# Designing a minibinder against a DUF2147 protein

The target is a DUF2147 domain-containing protein from Alkanindiges, and the sequence used may be just one domain of it.

Target sequence: MNIKVLTNSLLVMAALFYSPALFASNAIVGKWKVVDSKSGVVKSISEVTEEPDGTFSVKIDRFVNSLRKENPYCTKCPPPFHNKPLLGLKLVWGLKPGSKPNEYINGYALDIDSGKIYRGKAKLSDDGRRLKMRGYVGTSVLGRTEVWIRADE

The site consists of strands and adjoining loops, including the loop from V137 to L142. The binder is a helical protein of 90 residues.

Starting binder: DLSPEDKKKLKEFFEGLEYQFRDFPKPLKIAKEIEKEKDIDKKIKSLLKFLKILKKKAEKDPDSKKDLEKMVKGAQKLIDEVKKIIKRRQ

Predicted complex (target, then binder):
Amino acid sequence: MNIKVLTNSLLVMAALFYSPALFASNAIVGKWKVVDSKSGVVKSISEVTEEPDGTFSVKIDRFVNSLRKENPYCTKCPPPFHNKPLLGLKLVWGLKPGSKPNEYINGYALDIDSGKIYRGKAKLSDDGRRLKMRGYVGTSVLGRTEVWIRADE
Amino acid sequence: DLSPEDKKKLKEFFEGLEYQFRDFPKPLKIAKEIEKEKDIDKKIKSLLKFLKILKKKAEKDPDSKKDLEKMVKGAQKLIDEVKKIIKRRQ
Repeated sequence: MNIKVLTNSLLVMAALFYSPALFASNAIVGKWKVVDSKSGVVKSISEVTEEPDGTFSVKIDRFVNSLRKENPYCTKCPPPFHNKPLLGLKLVWGLKPGSKPNEYINGYALDIDSGKIYRGKAKLSDDGRRLKMRGYVGTSVLGRTEVWIRADE
Repeated sequence: DLSPEDKKKLKEFFEGLEYQFRDFPKPLKIAKEIEKEKDIDKKIKSLLKFLKILKKKAEKDPDSKKDLEKMVKGAQKLIDEVKKIIKRRQ
């Protein structure tokens, strides 16, 4: 008789109900420092939230040492973003959980400086402290990646 | 003339190049000049030449082998797509 097999099956089922990490595709949620890759300076704080449809979005929570005081609106943006305030603007949307728990795929990202919309994807580090945000055009070959740092707020 | 599909691919190429190089004035200026070209055959030929130059520069970078391999593969994939557009025009 193999009691270990039966016990392991019950423990796995119980762990699934008691281990929020196994159910938590929302580890990306929270506030993130957006860091300029050249200077290492924090440009802004973004907030990732889960939408009712199970996708994830990113809004600008606040600017840090920013020139946006001169133009606080999305003046170059297309509808529905045109002339919306930049603070609170949902500039990334539609991110879906990927095949791996740390991957988020098939989103969209608005570039507020150009008004162009790109495809977006993200990858969360194993410790949950770093978020690779990638915008791309067509295939992921032509694109840009930023690394955001979790803001413990 | 280009098919609607190839027009879209070419537009996405220039959008992607401009996005990737937005902080690099020299390659950005080159990409924008190629995009302005009105003669479609000249535009495509110039784009192919530009992509080959980028691939050659990526192959010469001694300090980032894994990122280098991805960049060279990416540049070659873009070159191959442009060559397909050329073939469809012949």

All structures and binding effects here are computed, with nothing measured. Mutations are always in the binder, and each mutant is built from the running best and compared with it.

## Mutant 1: F13->R, D23->T, L78->M

F13 sits in helix 1, D23 in a loop and L78 in helix 4. The starting binder cannot be placed reliably on the target, so their partners are unknown. The predicted takeaway: binding deteriorates. The mutant has no dependable placement either, leaving no contacts to explain the drop.

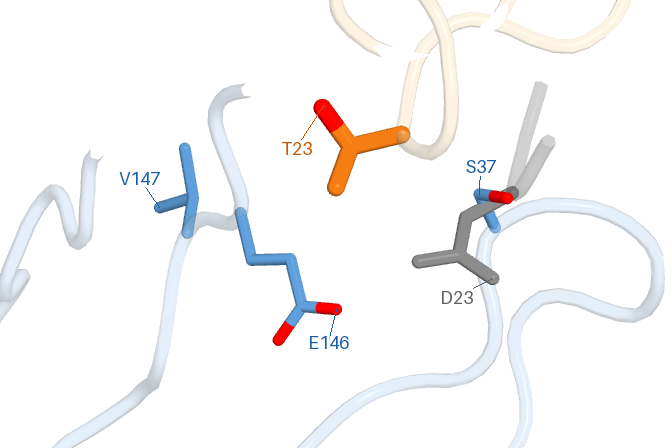
D23->T near target S37, E146 and V147, with the old binder overlaid on the new pose (old side chain gray, new orange, target residues blue). The close-ups each come from a single predicted structure, whose polar contacts are dashed; some don't hold up in repeat predictions, and the text doesn't count them.

## Mutant 2: G16->N, Y19->H, G74->N

Glycines in helices 1 and 4 gain polar side chains, and a helix 1 tyrosine becomes histidine. None has known partners at this point. The model suggests that these mutations leave affinity lower than before. The pose remains uncertain, and the cause is unclear.

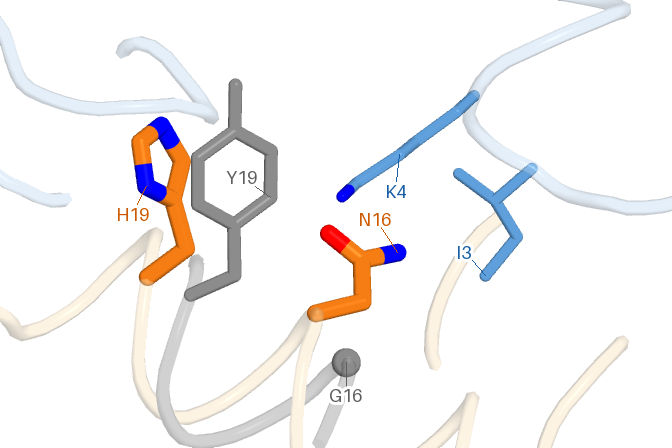
Y19->H and G16->N with target I3 and K4, the old binder overlaid on the new pose.

## Mutant 3: F13->L, L17->Q, L78->K

Three hydrophobic residues of helices 1 and 4 change, again without known contacts. If you make these mutations, predicted binding goes down. No reliable pose emerges. Replacing two leucines with polar residues could weaken the binder's own packing, but that is conjecture.

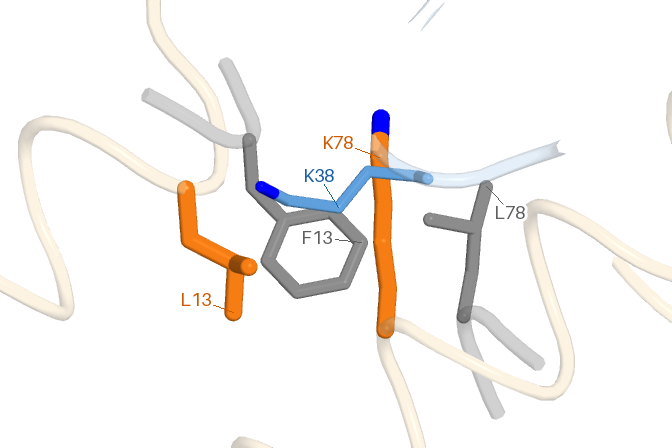
L78->K and F13->L with target K38, the old binder overlaid on the new pose.

## Mutant 4: M71->G

M71 is a loop residue with no assignable partner. The M71->G variant's predicted affinity rises above the running best. The binder now adopts a credible pose, although G71 makes no consistent contact with the target. The effect is presumably indirect: glycine may let the loop take a shape that methionine disfavors. M71->G is carried forward.

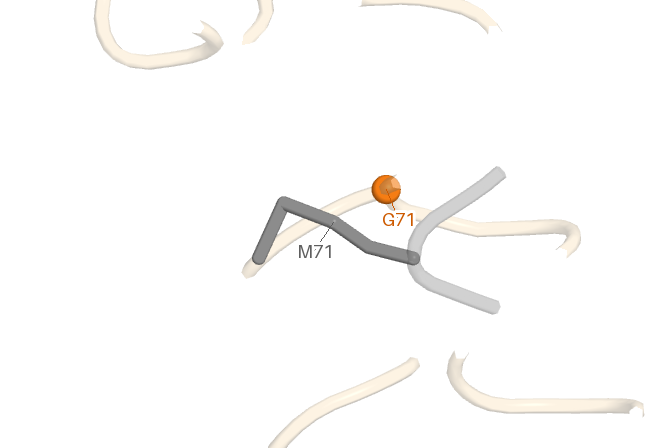
M71->G, with no target residue close enough to draw.

## Mutant 5: K65->M, K77->E, E81->M

Loop residue K65 and helix 4 residue E81 have no lasting target contacts, while K77, also in helix 4, grazes target V141. With these mutations in place, the target is predicted to be engaged far better than by the running best.

M65 still has no steady partner and E77 still grazes V141, but M81 now rests against target T139. Elsewhere, binder Y19 and Q20 settle against target V137 and L142, respectively, and the backbone of binder D67 hydrogen-bonds to target R134. Methionine may suit the threonine's methyl group better than glutamate does, though no mutation can be credited alone. All three are kept.

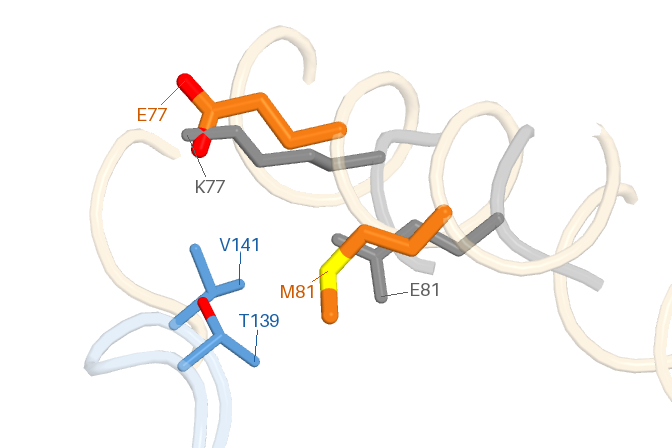
E81->M and K77->E beside target T139 and V141.

## Mutant 6: E12->R, G16->I, D67->N

In helix 1, E12 brushes target V137 and G138, and G16 brushes V137 and L142. The backbone of loop residue D67 bonds to target R134. The computed takeaway: binding deteriorates sharply.

The pose is no longer reliable. Asparagine could in principle keep a backbone bond, so crowding of the target loop by isoleucine is a plausible cause, though the two charge changes may also matter.

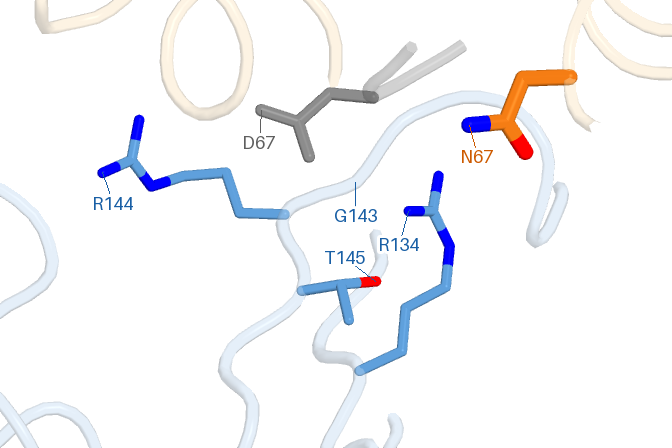
D67->N overlaid on the earlier pose, with target R134, G143, R144 and T145.

## Mutant 7: E69->D

Loop residue E69 forms a salt bridge with target K121, lies against R134 and S140, hydrogen-bonds to S140 and pairs backbone to backbone with V141. The model suggests that E69->D leaves affinity lower than before.

D69 keeps the salt bridge and backbone bond and leans on V141, but loses R134 and S140. Since the charge is unchanged, glutamate's extra methylene probably supplies the reach needed to serve these partners together.

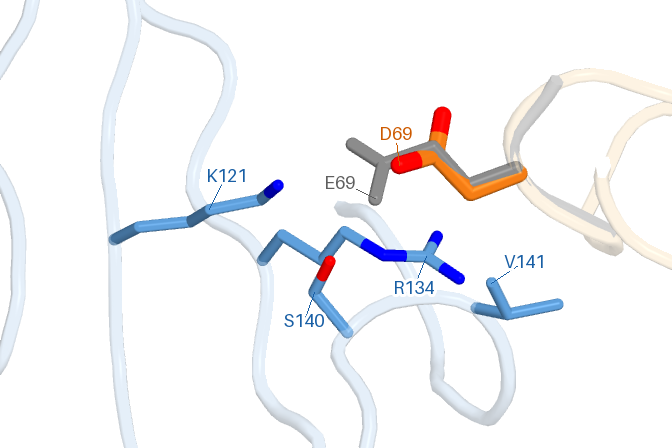
E69->D among target K121, R134, S140 and V141.

## Mutant 8: E12->H, R22->L, E77->H

E12 lightly contacts target V137 and G138, as E77 does V141. Loop residue R22 forms a salt bridge with target D111 and lies along R144 despite their like charges. If you make these mutations, predicted binding goes down steeply.

The binder loses its defined placement. Leucine cannot form the salt bridge, which makes it a natural suspect, but the histidines may contribute.

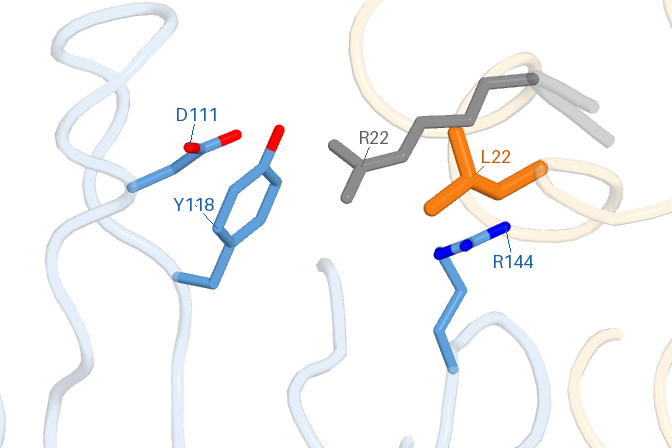
R22->L overlaid on the earlier pose, with target D111, Y118 and R144.

## Mutant 9: F13->R, R22->K, M81->F

F13 sits against target L142, R22 against D111 and R144, and M81 against T139. This variant's modelled affinity sinks far below the running best.

No trustworthy pose remains. Arginine brings charge to a hydrophobic contact, lysine offers fewer hydrogen bonds than arginine, and phenylalanine is more rigid than methionine. Any of these could be responsible.

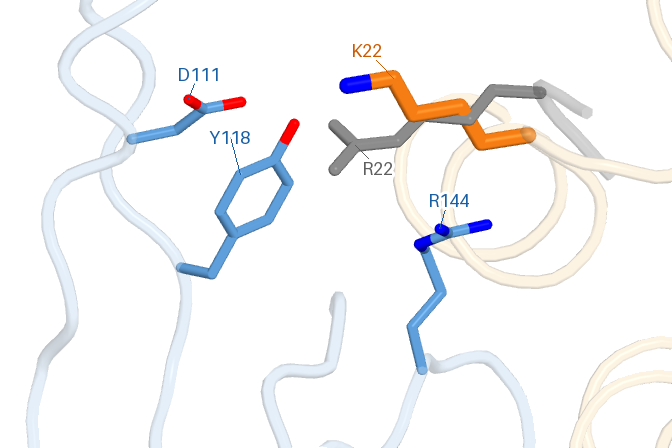
R22->K overlaid on the earlier pose, with target D111, Y118 and R144.

## Mutant 10: F13->L, P27->A, K38->P

F13 rests on target L142. Binder P27, in helix 2, and binder K38, in a loop, have no persistent target contacts. With these mutations in place, the target is predicted to be engaged better than by the running best.

L13 only skims L142, and A27 and P38 still lack partners, so their contacts do not explain the gain. Alanine favors helices and proline stiffens loops, which may steady the fold. F13->L also appeared in mutant 3, with different companions and an earlier parent, so its own effect is unresolved. All three are carried forward.

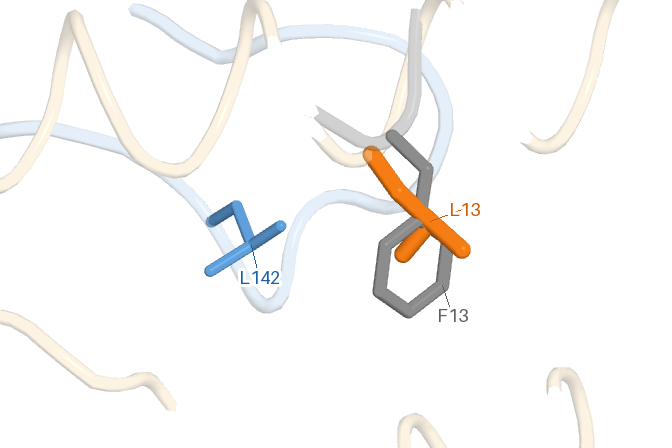
F13->L beside target L142.

## Mutant 11: E12->D, Y19->W, E69->H

E12 now lies against target G138. Y19 nestles among target Y118, G135, V137, G143 and R144, and E69 holds K121, R134, S140 and V141. The predicted takeaway: binding deteriorates.

D12 shifts to V137. W19 gives up V137 but reaches D111 and hydrogen-bonds to the G135 backbone, while binder R22 gains a salt bridge with target D113. H69 retains only V141. Losing the K121 bridge and the R134 and S140 contacts may outweigh the additions, consistent with mutant 7.

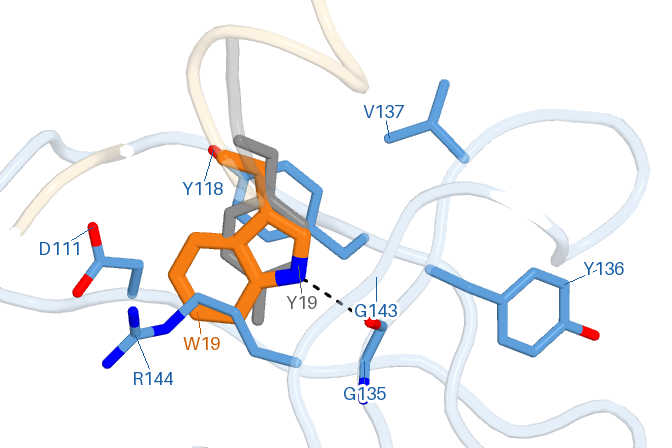
Y19->W among target D111, Y118, G135, Y136, V137, G143 and R144.

## Mutant 12: E12->L, G16->V, D67->S

E12 contacts target G138, and G16 grazes V137 and L142. D67 bonds to target R134 through its own backbone and also to the backbone of T145. The model suggests that these mutations leave affinity much lower than before.

The pose becomes uncertain. As in mutant 6, a branched side chain at position 16 may not fit, but both mutants also alter E12 and D67, so the causes cannot be separated.

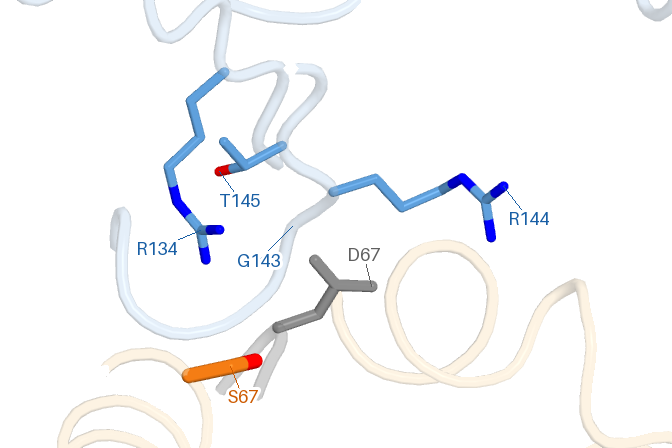
D67->S overlaid on the earlier pose, with target R134, G143, R144 and T145.

## Mutant 13: G74->A

G74, in helix 4, makes only glancing contact with target V141. If you make G74->A, predicted binding goes down sharply.

A74 presses against V141, while binder E12, Y19 and Q20 lose their contacts with target G138, V137 and L142, respectively. The added methyl group probably acts as a wedge that keeps helix 1 from seating. A closer contact in one place can cost more elsewhere.

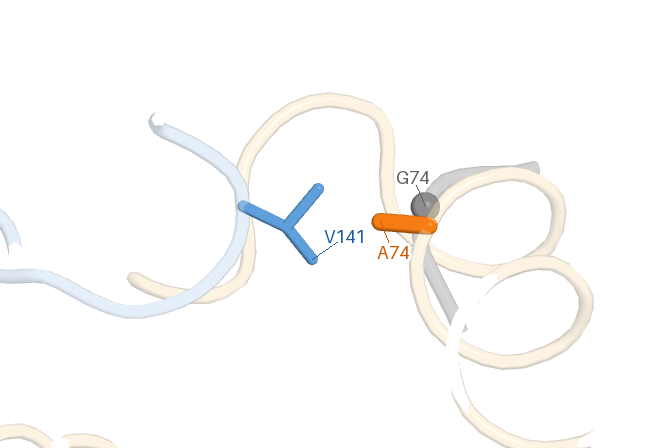
G74->A beside target V141.

## Mutant 14: R22->K, L68->R, L78->K

R22 pairs with target D111 and flanks R144. Loop residue L68 covers target V141, and L78 covers V141 and L142. This variant's predicted affinity falls far below the running best.

The binder can no longer be placed with confidence. Burying charges against valine and leucine is likely costly, although R22->K may share the blame.

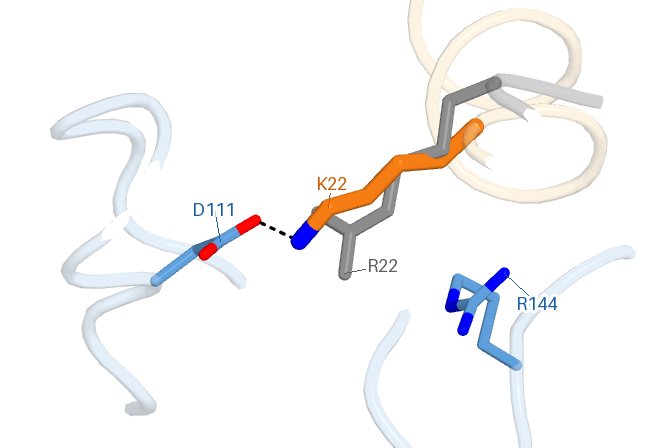
R22->K with target D111 and R144.

## Mutant 15: E12->H, E15->Y, R22->K

In helix 1, E12 meets target G138 and E15 brushes V137. R22 contacts target D111 and R144. With these mutations in place, the target is predicted to be engaged far worse than by the running best.

K22 keeps both partners, and H12 keeps G138. H12 and Y15 both lie against V137, while binder Y19 loses it. The new rings may displace Y19, or lysine may be a poorer substitute than its contacts suggest.

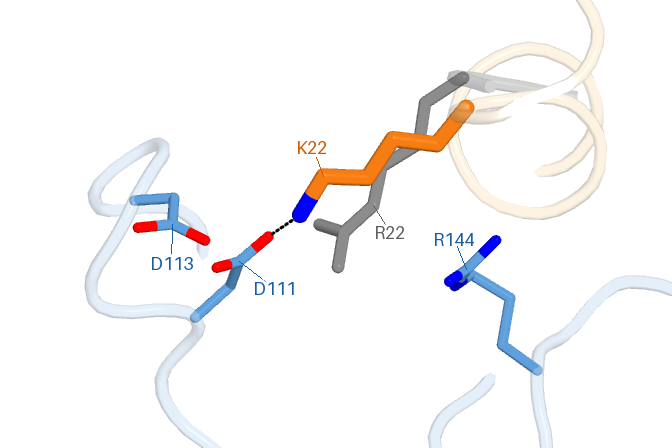
R22->K with target D111, D113 and R144.

## The best design and what the target wants

Mutant 10 is the overall best, with a confidently modelled interface and far better predicted binding than the start. It carries F13->L, P27->A, K38->P, K65->M, M71->G, K77->E and E81->M.

Final binder: DLSPEDKKKLKELFEGLEYQFRDFPKALKIAKEIEKEPDIDKKIKSLLKFLKILKKKAEKDPDSMKDLEKGVKGAQELIDMVKKIIKRRQ

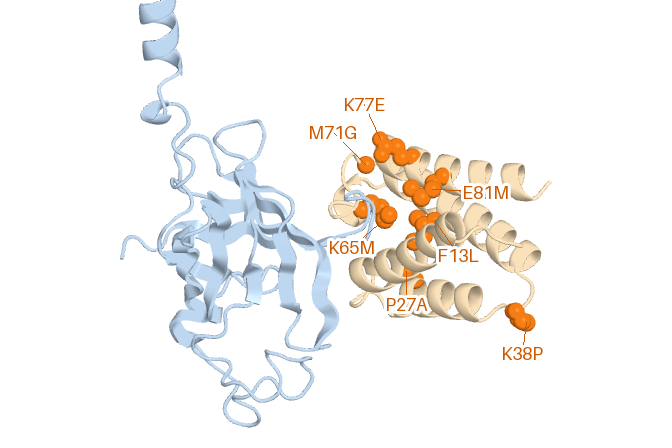
The final complex, with the target pale blue, the binder pale orange and side chains that differ from the start as orange spheres.

The predictions favor a close, nonpolar fit around the target's V137 to L142 loop. Binder L17, L68 and L78 cover target V141 and L142, and E12 rests on G138. The ring of binder Y19 lies between target Y118, V137 and R144, while Q20 contacts L142 and hydrogen-bonds to the G143 backbone.

Polar anchors complete the interface. Binder position 69 favors glutamate, which reaches target K121, R134 and S140 while its backbone pairs with V141. Binder R22 and D23 form salt bridges with target D111 and R144, respectively, and D67 hydrogen-bonds to target R134 and T145. Arginine looks safest at 22, though it is never replaced alone.

Single mutations give the clearest guidance: the predictions favor glycine at binder positions 71 and 74, and disfavor shortening E69. Combined mutations argue more tentatively against bulk at 16, extra rings at 12 and 15, and charge at 13, 68 or 78.